# Design review of a minibinder against a Prevotella MucBP domain-containing protein

One tyrosine stood out on the target, a MucBP domain-containing protein from Prevotella: it touched the helix of the 66-residue starting binder while its backbone paired with the binder's first strand. All structures and binding effects described here were computed, not measured.

Target sequence: MLTGGGEPHTWNKKIYLVDYLIEDSKIEKTQVSVKVQDSNGQIRDVLQQQPGKVLAIRFKKIIKTEERTSESGEVYEHYEFEKLRDAQGNPTLVDAEYYSYTGSKILIDQALNDFSKEDLPSPTVVQQFQGKNGQTFFKFT

Starting binder: SSERVFRALLRLRDELIEEKGLDPDELYDFSFHVKRREDGEYQGVRPYLDGKEIPFPDRALRFRAE

Computed backbone of the complex, before any changes:
């Protein structure tokens, strides 16, 4: 089993995000406040149970970053990716791919509102933060 | 093509949550290191929870390339 280089650790490190998907969970539920009109015409807030959402990301681990200059003089970053290993532990020419799943409302909101698949593939960091009372949360940066 | 893999691994994630008795309302970072064959089928998967490998045996995950 590959260790260290094969572990899918997604936070606080730059990754090369290839694709993502947001789906309803079959087992996770959340409550959403919705406005409904009663028989008297009054608007009231009612809690409804809805499926929870899951963000799935597909990404590659970046093992080396080099700054390069294009023919037009633009500075850009070149990435080398971790390679998939064969049964003997030797790297192949195929990039290793990782899939990570989260129910984080913050990450899901960022994926829905702040970026799109048209900008992929792209480097990103899922950065860990510590909130009040030591709770952990994550954001794309 | 990513959608097939995403949905298959989502199903596996849900099965692992239920099998391990984990609280589905807790936030988890489930990650899967996926092996791929030359014909595009995914052959093996290693699940990780919050960066630590879960003690499950490897599972074959087979899909056709799109």
């Amino acid at each position: 089993m590959l260790t260290g280089g094969g572990e899918p650790h997604t936070w606080n490190k730059k990754i090369y995000l290839v694709d993502y998907l947001i789906e309803d969970s079959k087992i996770e539920k959340t409550q959403v406040s919705v406005k409904v009109q009663d028989s008297n015409g009054q608007i009231r807030d009612v809690l409804q149970q809805q499926p929870g959402k899951v963000l799935a990301i597909r990404f590659k681990k970046i093992i080396k970053t080099e700054e390069r200059t294009s023919e037009s003089g633009e500075v850009y970053e070149h990435y080398e990716f971790e390679k998939l290993r064969d049964a003997q532990g030797n790297p192949t020419l195929v990039d290793a791919e990782y899939y990570s799943y989260t129910g984080s409302k913050i990450l899901i909101d960022q994926a829905l509102n702040d970026f799109s698949k048209e900008d992929l593939p792209s480097p990103t960091v899922v950065q860990q933060f510590q909130g009040k009372n030591g709770q952990t949360f994550f954001k794309f940066t | 093509s990513s959608e097939r893999v995403f949905r298959a691994l989502l199903r596996l994630r849900d099965e692992l949550i239920e099998e391990k008795g984990l609280d589905p309302d807790e936030l988890y970072d489930f990650s899967f290191h996926v092996k791929r064959r030359e014909d595009g089928e995914y052959q093996g998967v290693r699940p990780y929870l919050d960066g630590k490998e879960i003690p499950f045996p490897d599972r074959a995950l087979r899909f056709r390339a799109e």

That tyrosine was target Tyr101. Each candidate was made from, and compared with, the incumbent, meaning the best design up to that point.

Candidate 1 changed binder phenylalanine 6 to leucine. This helix residue lay against target Asp19, Tyr20, Leu21, Ala56, Ile57, Arg58 and Tyr99, and its backbone hydrogen-bonded to Tyr101. The predicted verdict was detrimental. The variant could not be placed reliably on the target; leucine may have been too small to fill the pocket.

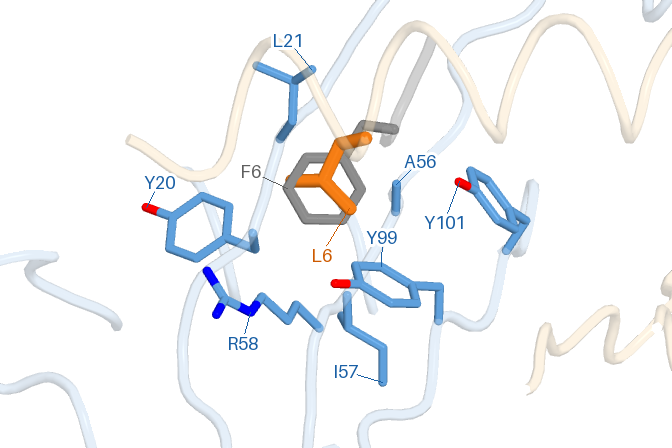
Phenylalanine 6 (gray) to leucine (orange), with target residues in blue, including Leu21, Arg58 and Tyr99. These views use one predicted model apiece and draw its polar contacts as dashes; some don't hold up in repeat predictions, and the text doesn't count them.

Candidate 2 changed binder arginine 13 to glutamate. From the helix, the arginine formed a salt bridge with target Glu28 and touched Val54 and Tyr101. In predicted binding, the incumbent held a large advantage. No dependable pose emerged, but an acid facing Glu28 would plausibly turn attraction into repulsion.

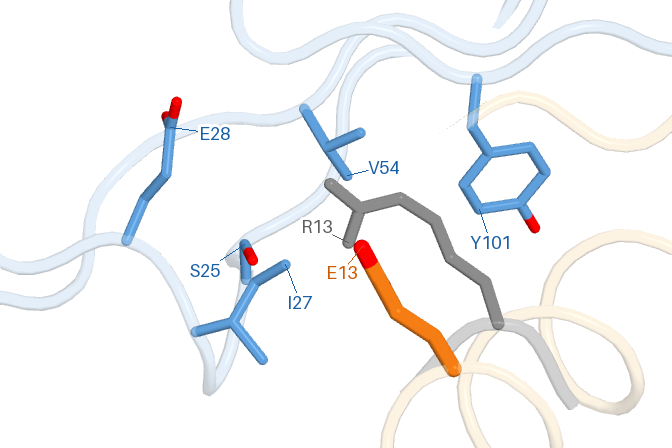
Arginine 13 to glutamate, with target Glu28, Val54 and Tyr101.

Candidate 3 changed binder aspartate 29 to methionine, in the loop before the first strand. The aspartate hydrogen-bonded to target Thr10 and touched Trp11. Modelled binding was enhanced, and this became the incumbent. Methionine gave up the hydrogen bond and rested against target Trp11, Ser100 and Thr102. A flexible, nonpolar chain probably suited the tryptophan better than a charge did.

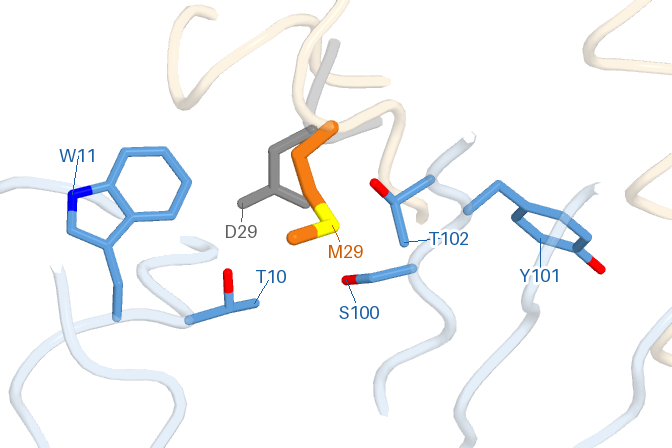
Aspartate 29 to methionine, with target Thr10, Trp11, Ser100 and Thr102.

Candidate 4 changed two binder loop residues, tyrosine 28 to proline and proline 55 to glutamate. The tyrosine only grazed target Tyr101 and Thr102, and Pro55 had no lasting contact. The pair was predicted to bind more tightly, and both changes were carried forward. Pro28 made a backbone hydrogen bond to target Thr102 and met Phe138, while Glu55 stayed out of the interface. Proline may have stiffened the loop usefully, though neither change was tested alone.

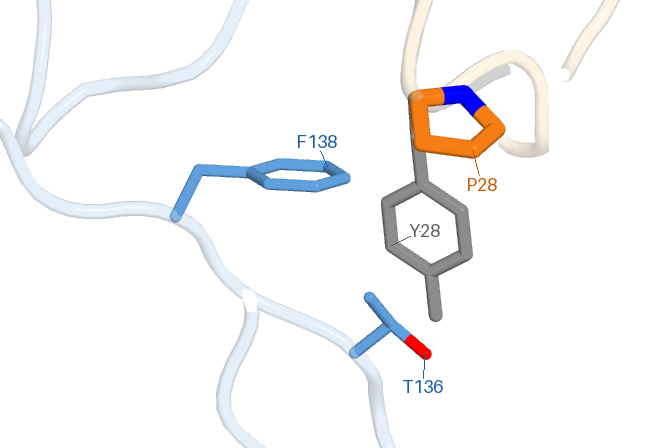
Tyrosine 28 to proline, with target Thr136 and Phe138.

Candidate 5 changed binder valine 45 to alanine, at a second-strand position without persistent target contact. The computed effect on binding was about neutral, and the incumbent stayed. Alanine did not engage the target either, which probably explained the result despite some shifted contacts elsewhere.

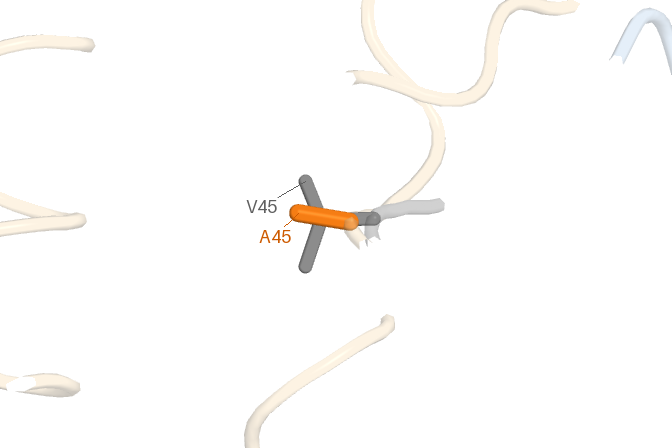
Valine 45 to alanine, with no target residue near enough to draw.

Candidate 6 changed binder phenylalanine 30 to tryptophan, where the first strand paired backbone to backbone with target Tyr101. The prediction judged it detrimental. Tryptophan reached widely, touching target Trp11, Ile57, Leu107 and Val126 among others, but the backbone bond disappeared, as did packing by binder Pro28 and Ser31. The larger ring may have pushed the strand out of position.

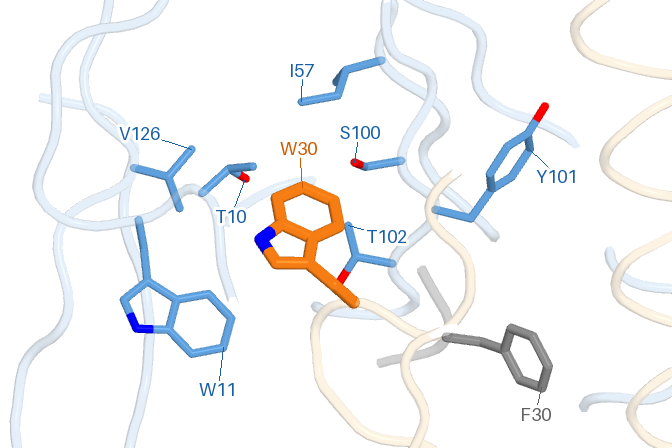
Phenylalanine 30 to tryptophan, the old binder overlaid on the new pose, with target Trp11, Ile57, Tyr101 and Val126.

Candidate 7 changed glutamate 3 to aspartate and leucine 10 to tyrosine in the binder's helix. Glu3 brushed target Leu21, and Leu10 lay against target Glu23 and Tyr101. Predicted binding favored the incumbent by a wide margin. Asp3 remained peripheral, while Tyr10 hydrogen-bonded to target Ser25 and touched Val54 and Tyr101. Binder Ser2 lost its bond to target Arg58. Tyrosine's bulk may have displaced the helix, but the two changes were not separated.

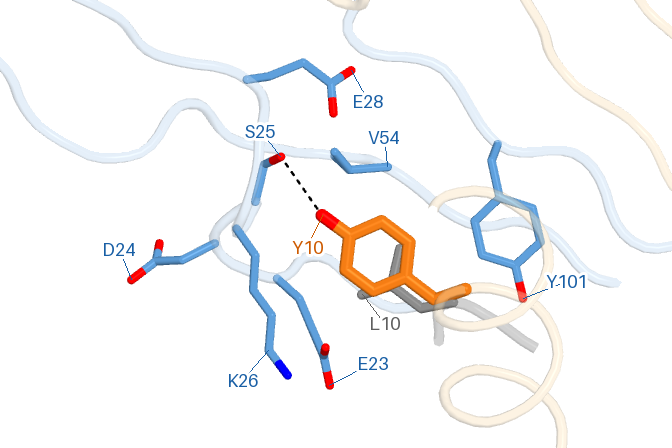
Leucine 10 to tyrosine, with target Glu23, Ser25, Val54 and Tyr101.

Candidate 8 changed binder phenylalanine 6 to threonine and leucine 10 to isoleucine. The former occupied the pocket around target Leu21, Ala56 and Tyr99; the latter touched Glu23 and Tyr101. Modelled binding was greatly diminished. Without a trustworthy pose the cause was uncertain, but threonine would underfill the pocket, and both replacements branch near the backbone, which helices tolerate poorly.

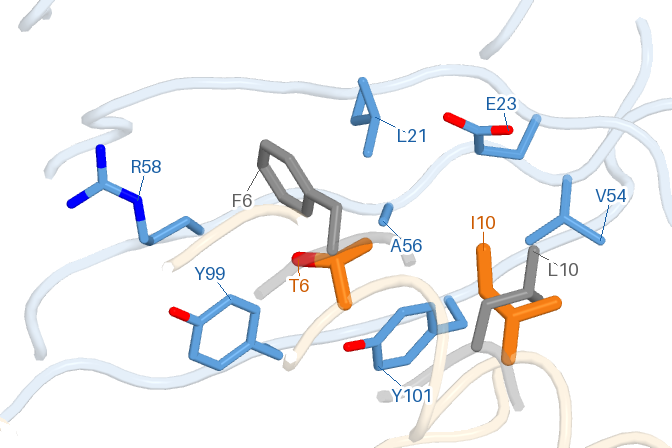
Phenylalanine 6 to threonine and leucine 10 to isoleucine, with target Leu21, Glu23, Tyr99 and Tyr101.

Candidate 9 changed binder valine 5 to aspartate and phenylalanine 6 to tyrosine. Both helix residues touched target Tyr99, Phe6 from within its pocket. The variant was expected to bind less tightly. Asp5 still met Tyr99, and Tyr6 hydrogen-bonded to the backbone of target Asp19, but binder Ser2 lost its bonds to Asp19 and Arg58. Either the new charge or the added hydroxyl could have been responsible.

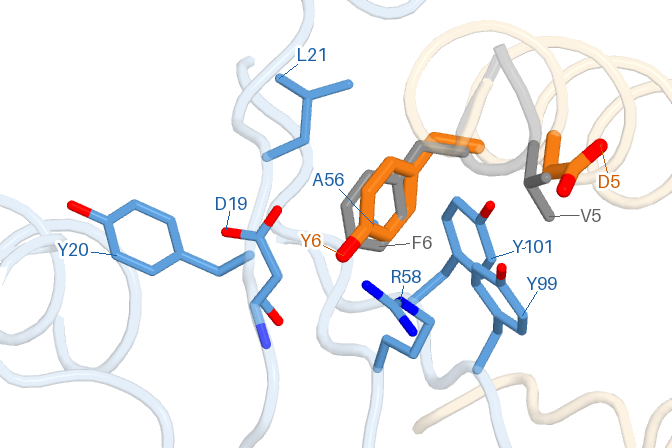
Valine 5 to aspartate and phenylalanine 6 to tyrosine, with target Asp19, Arg58 and Tyr99.

Candidate 10 changed only binder phenylalanine 6 to tyrosine, in the pocket that included target Ala56, Ile57 and Arg58. The predicted effect was detrimental. Tyrosine bonded to the backbone of target Asp19 and Tyr20 but no longer touched Ile57, and binder Ser2 again lost its hydrogen bonds. Taken with the leucine result, this suggested a pocket closely fitted to phenylalanine.

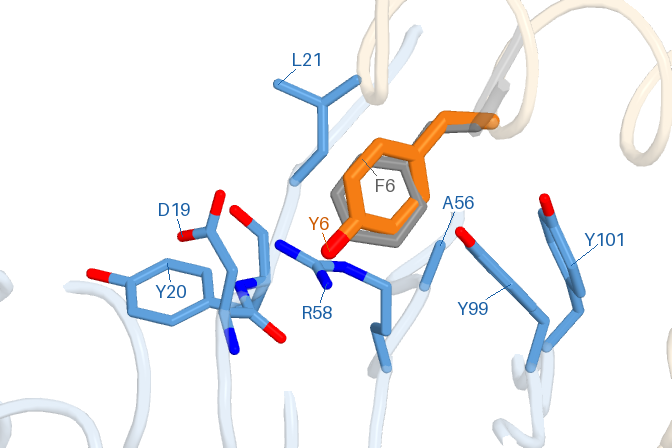
Phenylalanine 6 to tyrosine, with target Asp19, Tyr20 and Arg58.

Candidate 11 changed binder leucine 9 to methionine and valine 34 to lysine. Leu9, in the helix, touched target Tyr99 and Tyr101; Val34, in the first strand, touched Tyr99 and paired with the backbone of target Glu97. The computed verdict was strongly detrimental. No reliable pose was found. Either change could have disturbed the nonpolar cover over Tyr99.

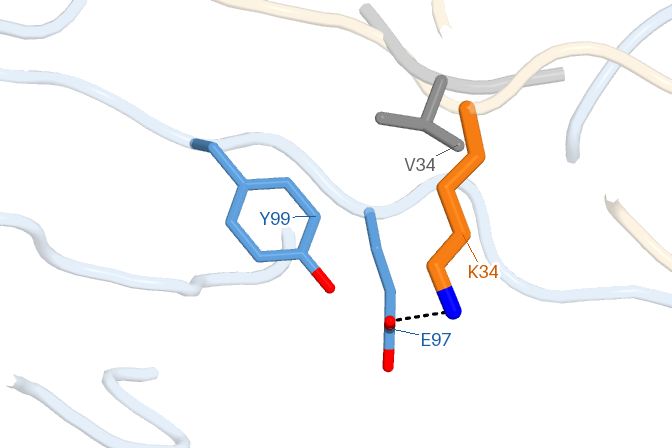
Valine 34 to lysine, with target Glu97 and Tyr99.

Candidate 12 changed binder histidine 33 to lysine, where the first strand touched target Leu84 and Tyr98. The advantage in predicted binding went to the variant, which became the incumbent. Lysine kept the Tyr98 contact and formed a salt bridge with target Glu82, probably helped by its reach and dependable positive charge. Binder Val34 and Asp50 also gained packing against target Glu97 and Trp11, respectively.

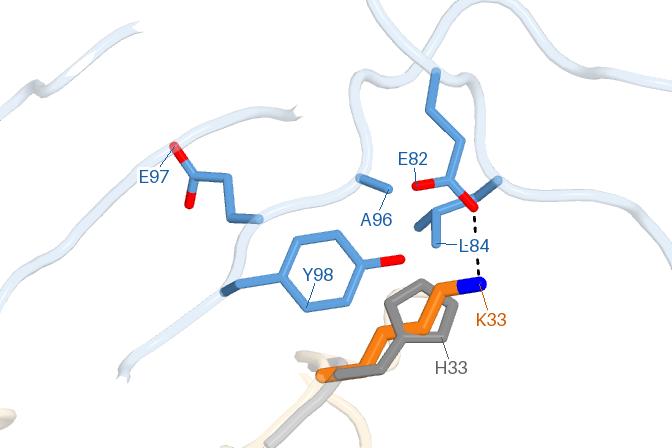
Histidine 33 to lysine, with target Glu82, Leu84 and Tyr98.

Candidate 13 changed binder arginine 36 to proline, further along that strand. The arginine touched target Leu84 and formed a salt bridge with Glu97. Predicted binding was diminished. Proline lay against target Val94 and Glu97 but could not pair charges, a likely cost alongside its poor fit to strand geometry.

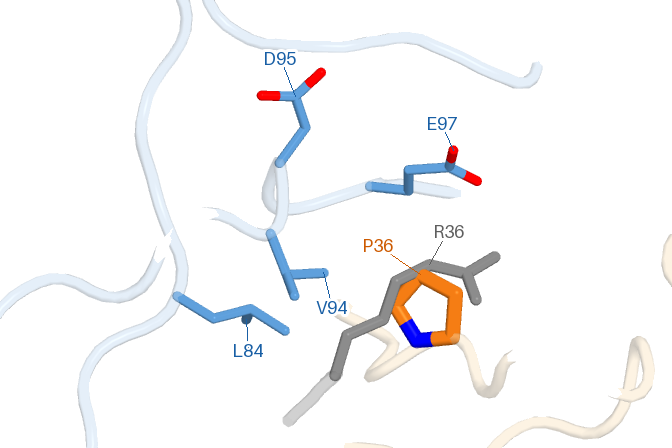
Arginine 36 to proline, the old binder overlaid on the new pose, with target Leu84, Val94 and Glu97.

Candidate 14 changed binder lysine 20 to leucine, at a helix position with no sustained target contact. The variant was predicted to bind about as tightly, and it was not kept. Leucine likewise found no steady partner, and binder Met29 lost its contact with target Thr102 at no evident cost.

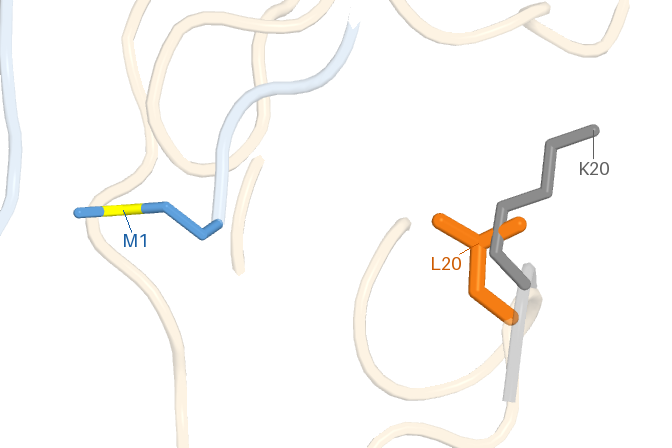
Lysine 20 to leucine, with target Met1.

Candidate 15 changed binder serine 2 to threonine, at the start of the helix, where serine hydrogen-bonded to target Asp19 and Arg58. The modelled effect on binding was roughly neutral, so serine stayed. Threonine kept the Arg58 bond and touched Asp19 without bonding to it; its similar chemistry apparently sufficed.

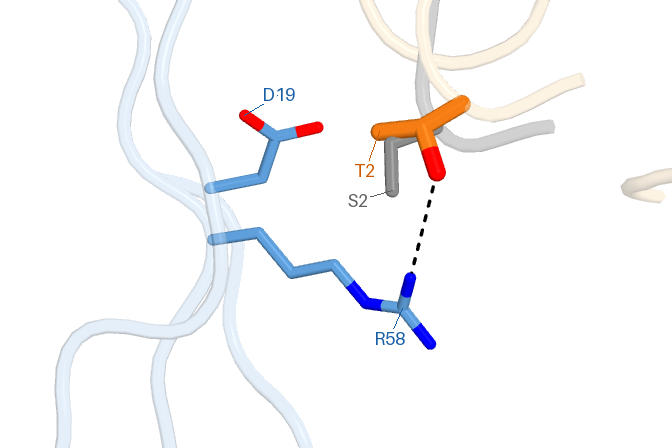
Serine 2 to threonine, with target Asp19 and Arg58.

Candidate 16 changed binder arginine 13 to glutamine. The arginine bridged to target Glu28 and lay against Tyr101. The prediction was sharply unfavorable. Glutamine retained the Tyr101 contact but lost the salt bridge. Since neutral and acidic replacements both fared badly, the positive charge itself probably mattered.

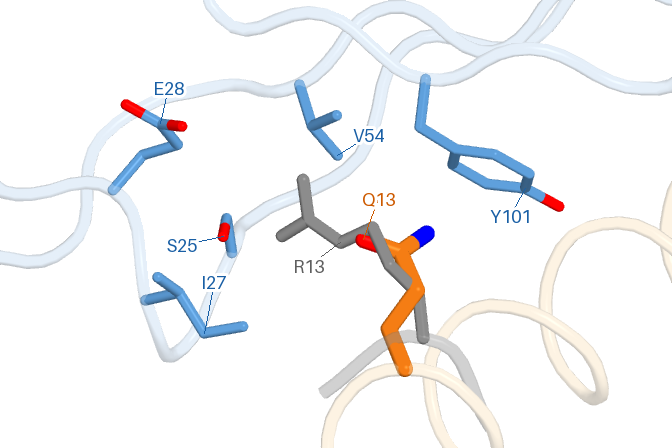
Arginine 13 to glutamine, with target Glu28 and Tyr101.

The best design was candidate 12, which combined tyrosine 28 to proline, aspartate 29 to methionine, histidine 33 to lysine and proline 55 to glutamate. Its predicted binding was far better than that of the starting binder, and its interface was modelled with confidence.

Final binder: SSERVFRALLRLRDELIEEKGLDPDELPMFSFKVKRREDGEYQGVRPYLDGKEIEFPDRALRFRAE

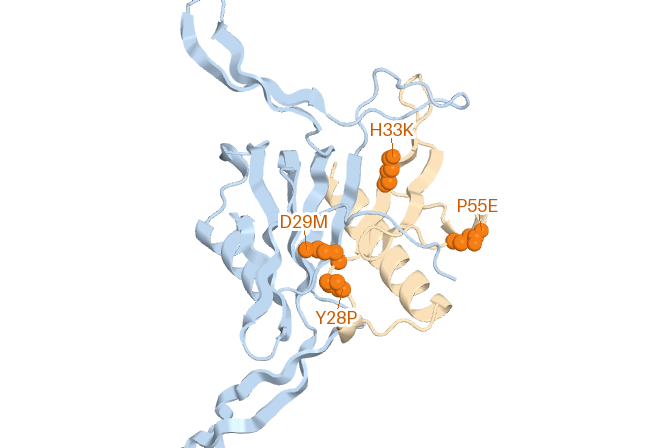
The final complex, with the target pale blue, the binder pale orange and the changed side chains as orange spheres.

On the binder's helix, the predictions favored phenylalanine at 6 for the pocket around target Leu21, Ala56 and Ile57, and arginine at 13 opposite target Glu28. Serine or threonine served at 2. Nonpolar Val5, Leu9, Leu10 and Val34 covered target Tyr99 and Tyr101 and appeared worth keeping, although each was changed only in a pair.

Along the first strand, the predictions favored backbone pairing of binder positions 30, 32 and 34 with target Tyr101, Tyr99 and Glu97, and positive side chains at 33 and 36 for target Glu82 and Glu97. In the preceding loop they preferred methionine at 29, beside target Trp11. The case for proline at 28 was weaker, since it arrived with another change and its contacts did not persist in the final model.

The changes to avoid, by these predictions, were shrinking Phe6 or giving it a hydroxyl, removing the positive charge at 13, and placing tryptophan at 30 or proline at 36. Changes outside the interface at 20 and 45 made little difference, and extra contacts did not help at 6 or 30, where they came at the expense of existing hydrogen bonds.